# Swapping side chains on a minibinder against aspartokinase

A phenylalanine projecting from a helix, beside an open strand edge, marked the binding site on the beta isoform of aspartokinase 1 from the Terrabacteria group. The starting design, a 72-residue minibinder, surrounded that ring with hydrophobic side chains.

Target sequence: MTSHHSSKVGSDVFERLITGIAHVKDVTQFKVPAKIGQYNVQTEVFKAMANAGISVDFFNITPSEIVYTVAGNKTETAQRILMDMGYDPMVTRNCAKVSAVGAGIMGVPGVTSKIVSALSEKEIPILQSADSHTTIWVLVHEADMVPAVNALHEVFELSK

Starting binder sequence: MSREEKIKFGIYLAKFMLKNYKGQELLLTVEFEDGIILKLFFEGDKVVFIFDDFPDEEILVDEEGNVYIRRR

Co-folded model of the target and the binder:
Amino acid sequence: MTSHHSSKVGSDVFERLITGIAHVKDVTQFKVPAKIGQYNVQTEVFKAMANAGISVDFFNITPSEIVYTVAGNKTETAQRILMDMGYDPMVTRNCAKVSAVGAGIMGVPGVTSKIVSALSEKEIPILQSADSHTTIWVLVHEADMVPAVNALHEVFELSK
Amino acid sequence: MSREEKIKFGIYLAKFMLKNYKGQELLLTVEFEDGIILKLFFEGDKVVFIFDDFPDEEILVDEEGNVYIRRR
């Protein structure tokens, strides 16, 4: 082992867990109001995007709303589909997905809170978040993408 | 929804993900009225889903619709 740092001993674990920070710009977030208990209706939005060939990510179903994202160039088509189905979506253009990528990070204490704290310290609003086994995603305004990437590089000590 | 109903919904969503979104980077999260959170995501050719009140138990659905339980 070739570790050589003072305060970095505690951060070596996070550096090894997180191997990179990825980003995708020009993402549009849709928020679609939905009533509690209508989960089958909520999945109809999910189906409609699939049937139209529109890739989605960050798909969150809650008792009061559906929140998801599409590539910016699909915004008009997705919005039209939703309105034709009778929905009135809130549309937030010019977002960016920023992702911390690693191995086996779901359920590891402190990773998500470290991301939230780093972005909060830079006053970067988190519009949406989600996590998987290998990746933690946050959605930010596109204008905040570079600061967010830099903040996560710093907190996980990935700067070169 | 009961736990059994939530699991059936999770299996339904997993099968839908496998049919329509295989190969895509998708994370699906469901928050139920009682505050329990279900997360679904791809792991290779399978979808894994987890309830936050039972985080050590993962339910996997494969392309043939078989359902497995994995404990951590």

The phenylalanine was target F46. The binder's first helix and the following loop covered it, while the binder's first strand paired with the target backbone at F59 and I61. All structures were computed, and each outcome came from comparing predicted interfaces, with nothing measured. Every mutant was made from and compared with the current lead, initially the starting design.

## The face of the target helix

Swapping Y to E at position 12 left the prediction essentially unchanged. Binder Y12, on the first helix, had hydrogen-bonded to target K47. Glutamate might have paired with that lysine but found no lasting partner, so the original bond appeared dispensable. The swap was not kept.

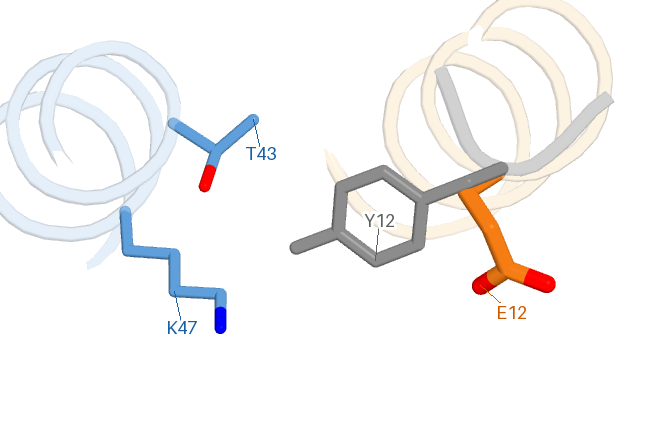
Y to E at position 12 near target T43 and K47, with the old side chain gray, the new one orange and target residues blue. Each close-up shows one of several predicted models, with close polar atoms joined by dashes; only those that persist from model to model count as bonds in the text.

A mutant combining F to Y at position 9, F to G at position 16 and Y to R at position 21 gave a predicted loss. Binder F16 and Y21 had both rested against target F46 and A50. Glycine only grazed F46, arginine made no stable contact, and binder M17 and L28 also lost touch with the ring. Y9 kept target Y39 but lost T43. Uncovering the hydrophobic patch was a likely cause, though no swap was isolated, and all three were dropped.

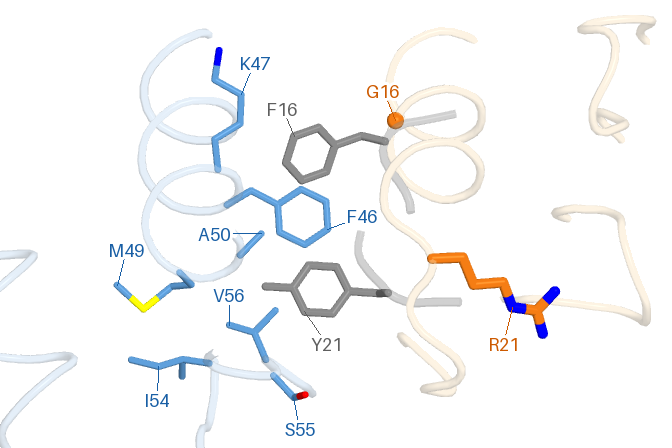
Y to R at position 21 and F to G at position 16, with target F46, K47, A50 and V56 among the residues shown.

## The paired strand and its polar borders

Changing E to Q at position 31 made no appreciable difference to predicted binding. On the binder's first strand, glutamine preserved the backbone hydrogen bond to target I61 and the contacts with T62 and P63, suggesting that the charge was unnecessary. Binder E43 picked up a hydrogen bond to target H133, but the current lead stood.

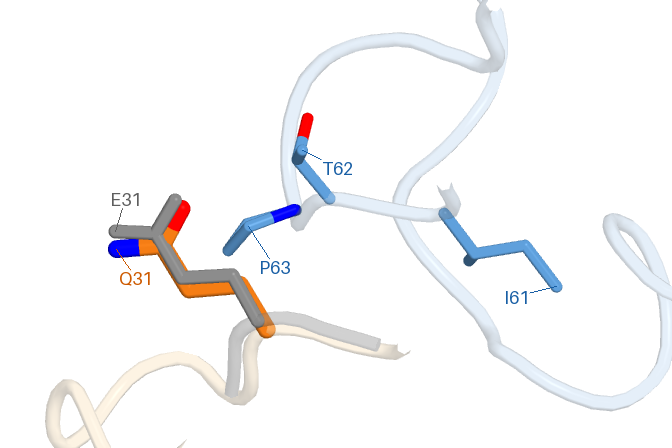
E to Q at position 31 beside target I61, T62 and P63.

The swap of E to N at position 43 was predicted to be neutral and was set aside. This second-strand glutamate had only brushed target H133, so little was given up when asparagine failed to engage the target.

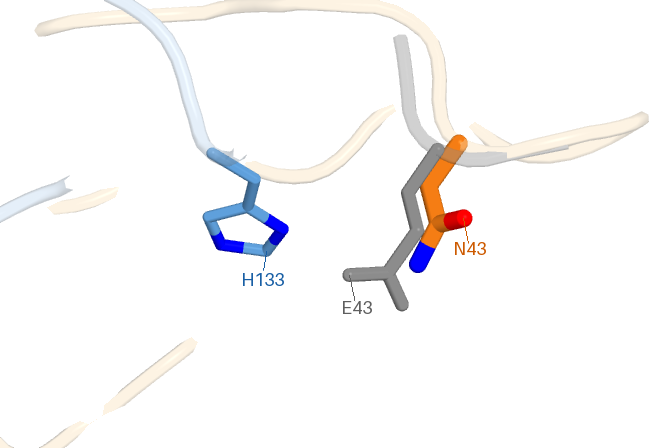
E to N at position 43 near target H133.

With E to L at position 25, there was neither a predicted gain nor a loss. This binder loop residue gave up its salt bridge to target K97 while staying against W137. Exposed salt bridges compete with water and often contribute little, which may have applied here. The current lead retained E25.

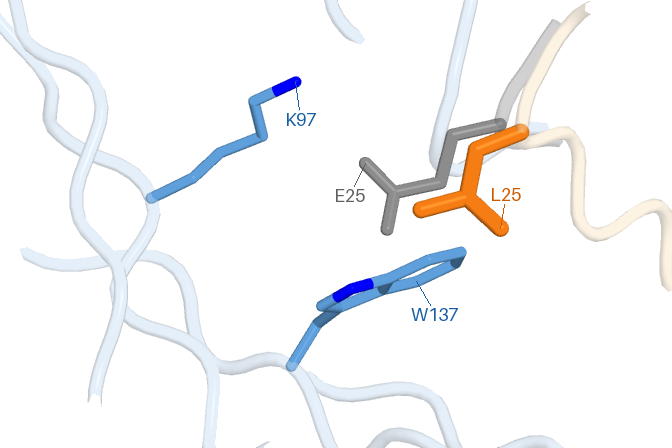
E to L at position 25 with target K97 and W137.

## Where helix and strand met the target

Together, Y to M at position 21, T to I at position 29 and V to L at position 30 produced a large predicted loss and were discarded. In the current lead, Y21 lay against target F46 and bonded to the backbone of A50, while T29 and V30 ran along the target strand at I61. The mutant could not be placed reliably on the target, so its contacts could not reveal which swap was responsible.

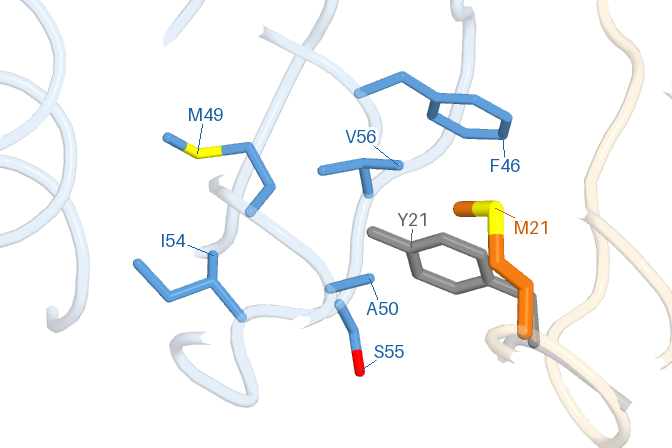
Y to M at position 21, overlaid on the current lead's pose, near target F46, A50, I54 and V56.

The next mutant carried F to L at position 9, Y to R at position 68 and R to N at position 72, and it brought a predicted gain. The smaller L9 only skimmed target Y39 and T43, where phenylalanine had made fuller contact. Position 68, on the fifth strand, had no regular target partner before or after, and the terminal residue lost a faint touch on target H133. These contacts did not explain the gain. All three swaps entered the current lead.

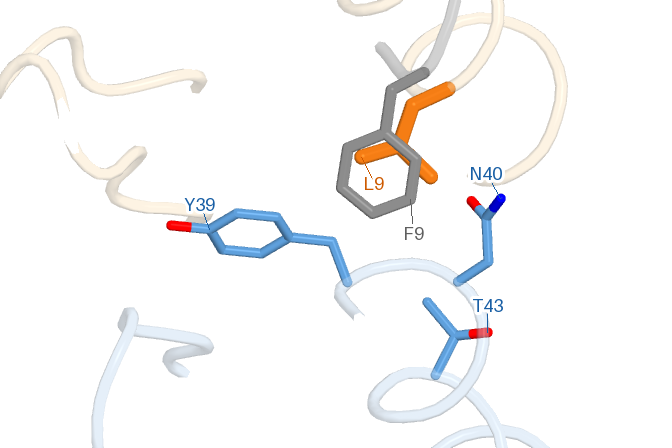
F to L at position 9 near target Y39, N40 and T43.

## The patch beside the target tryptophan

A predicted gain followed the swap of L to I at position 27, which was carried forward. Both residues paired their backbone with target D57 and F59 and lay against A130 and D131, but isoleucine also reached W137. Binder E25 recovered its salt bridge to target K97, and binder K39 bonded to the backbone of D131. Isoleucine branches close to the backbone and favors strands, so it may have steadied the first strand while fitting this patch more closely.

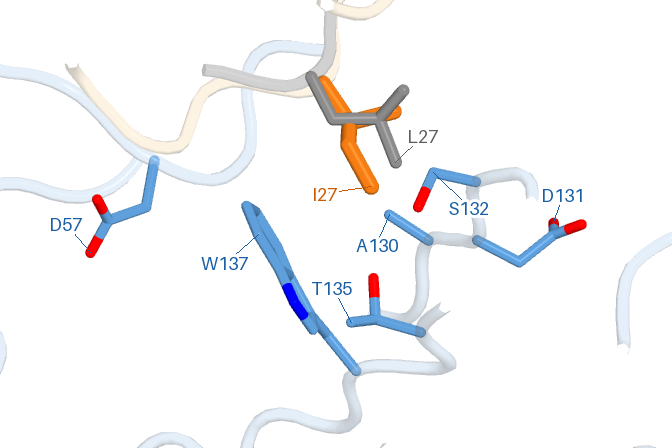
L to I at position 27 among target D57, A130, D131 and W137.

Combining G to D at position 23, I to A at position 27 and F to W at position 41 led to a large predicted loss. Alanine kept the strand pairing but no longer reached target A130 or D131, and W41, on the second strand, lost target M106. Loop position 23 stayed clear of the target, while binder E25 let go of K97 and W137. An underfilled patch was one plausible reason, but the effects could not be separated. None of the swaps was kept.

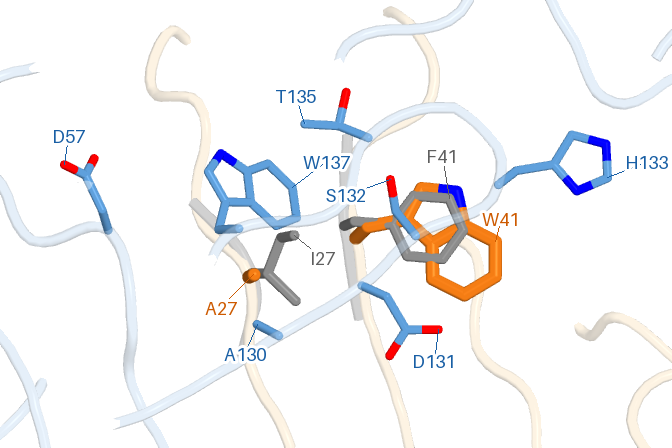
I to A at position 27 and F to W at position 41, near target A130, D131, S132, H133 and W137.

## The binder's first helix and following loop

Swapping L to F at position 9 yielded a predicted gain, returning the original residue to the current lead. Leucine had been touching target Y39, whereas the larger ring settled against T43, perhaps fitting the helix surface better. This hinted that the earlier triple mutant owed its gain to position 68 or 72, although neither was tested alone and position 27 had since changed.

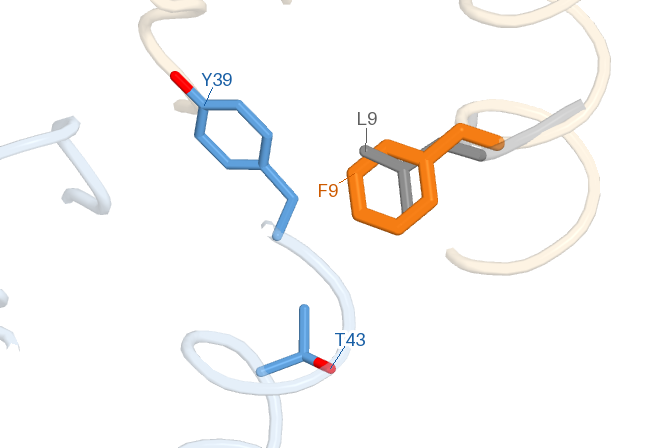
L to F at position 9 beside target Y39 and T43.

The swap of Y to F at position 21 caused a large predicted loss and was rejected. The ring still met target F46, A50 and V56, but the hydrogen bonds to the backbone of A50 and I54 disappeared, as did the contact with S55. Because only a hydroxyl had been removed, that group probably anchored the binder loop at the end of the target helix.

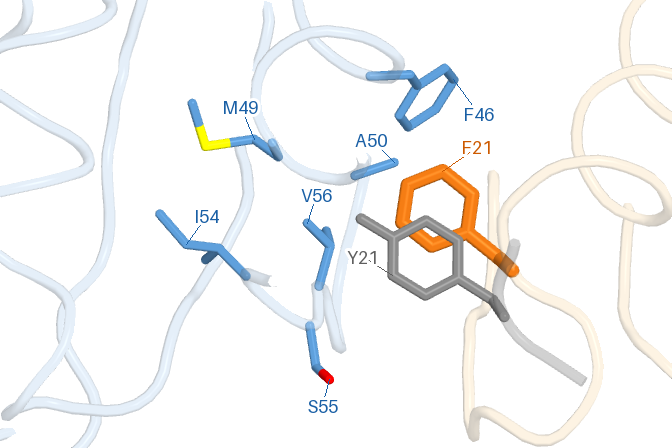
Y to F at position 21 with target F46, A50, I54, S55 and V56.

For K to L at position 22, the result was a large predicted loss, so lysine stayed. Neither side chain engaged the target from this loop position. Elsewhere, binder K39 lost its bond to the backbone of target D131, but the contacts offered no clear account of so large an effect.

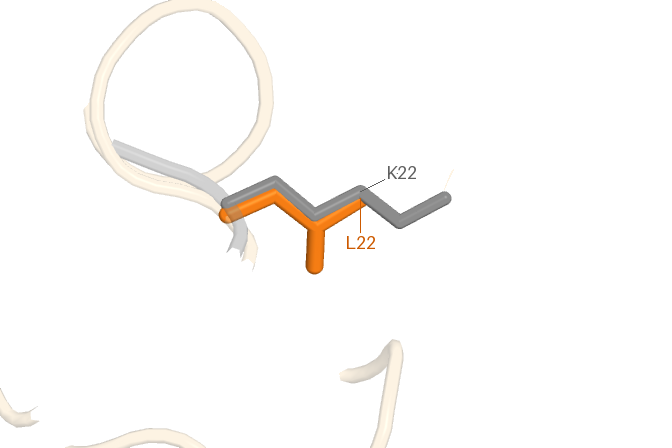
K to L at position 22, with no target residue near enough to be drawn.

## Along the binder's first strand

Changing E to H at position 31 resulted in a large predicted loss. Histidine kept the backbone bond to target I61 and added a hydrogen bond to N60, yet lost contact with P63. Binder T29 gave up its own bond to N60, and binder I27 its backbone bond to D57. The ring may have disturbed the strand pairing, and the swap was not adopted.

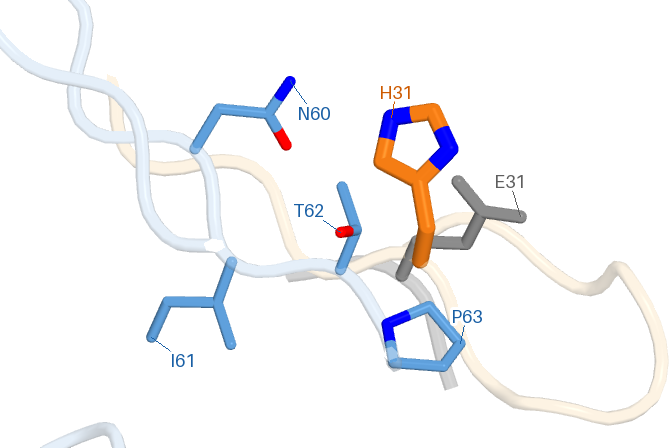
E to H at position 31 beside target N60, I61, T62 and P63.

The mutant with E to A at position 31 also showed a large predicted loss and was dropped. Alanine lost the contact with target P63 and the backbone-mediated bond to Y39, and the bond between binder I27 and target D57 again vanished. Since glutamine had been tolerated in the starting design, a long, flexible polar side chain reaching P63 seemed to matter more than charge.

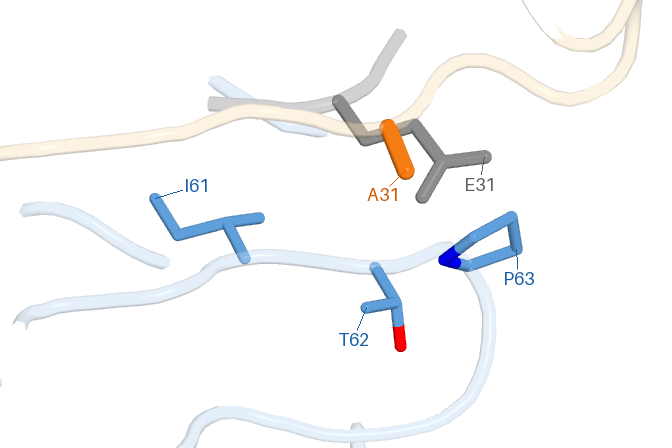
E to A at position 31 beside target I61, T62 and P63.

A mutant joining F to W at position 9, I to L at position 27 and E to L at position 58 suffered a large predicted loss. Tryptophan touched both target Y39 and T43, but L27 lacked the backbone bond to D57, and L58, on the fourth strand, could not replace glutamate's hydrogen bond to H133. The earlier single swap at position 27 suggested that leucine contributed, though its share was unknown. The current lead was unchanged.

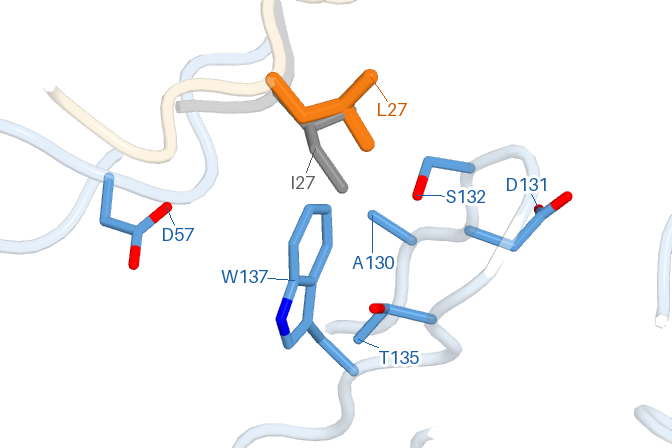
I to L at position 27 among target D57, A130, D131 and W137.

Swapping F to M at position 32 gave a large predicted loss, and phenylalanine was retained. It had made only glancing contact with target Y39 and P63. Methionine sat more fully against Y39, while binder F9 lost target T43. The ring may have supported the binder's own fold, which target contacts alone could not establish.

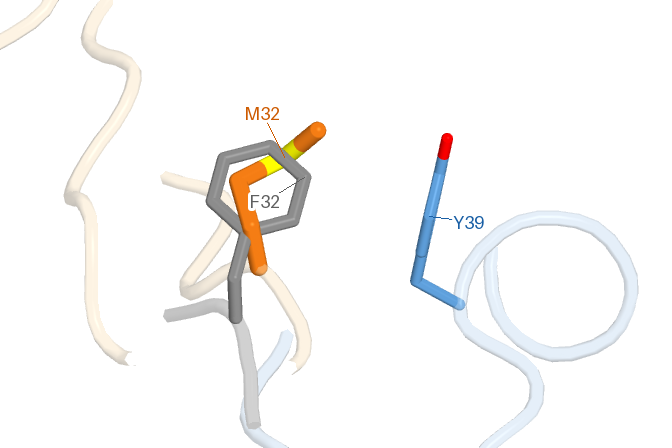
F to M at position 32 near target Y39.

## The interface as a whole

The best design carried L to I at position 27, Y to R at position 68 and R to N at position 72. It showed a large predicted gain over the start, with a confidently modelled interface.

Final binder sequence: MSREEKIKFGIYLAKFMLKNYKGQELILTVEFEDGIILKLFFEGDKVVFIFDDFPDEEILVDEEGNVRIRRN

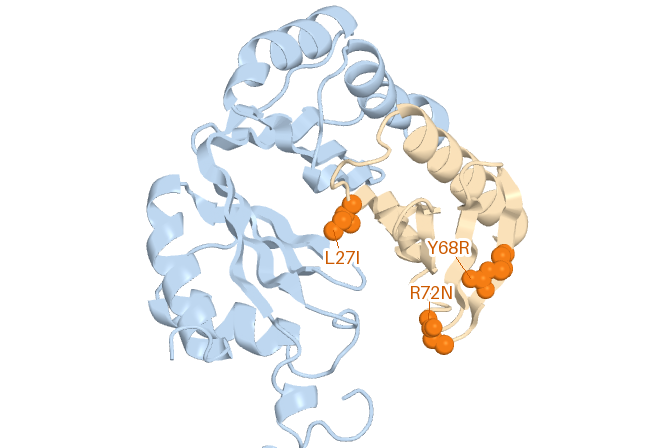
The final complex, with the target pale blue, the binder pale orange and the side chains that differ from the start as orange spheres.

The predictions favored a hydrophobic cover over target F46, supplied by binder F16, M17, Y21, L26 and L28, with phenylalanine preferred to leucine nearby at position 9. Position 21 called for tyrosine, apparently because its hydroxyl bonded to the target backbone. They also favored a binder strand paired with target D57, F59 and I61, carrying isoleucine at position 27 against A130, D131 and W137, and glutamate or glutamine at position 31 beside P63. Binder K39, F41 and E58 completed the interface around target D131, M106 and H133.

Binder positions 12, 25 and 43 tolerated the swaps tried. The changes to avoid, by these predictions, were stripping aromatic cover from target F46, removing the hydroxyl of binder Y21, placing alanine or histidine at position 31 and, probably, shrinking position 27. Binder K22 and F32 were also best left in place, despite having little or no contact with the target.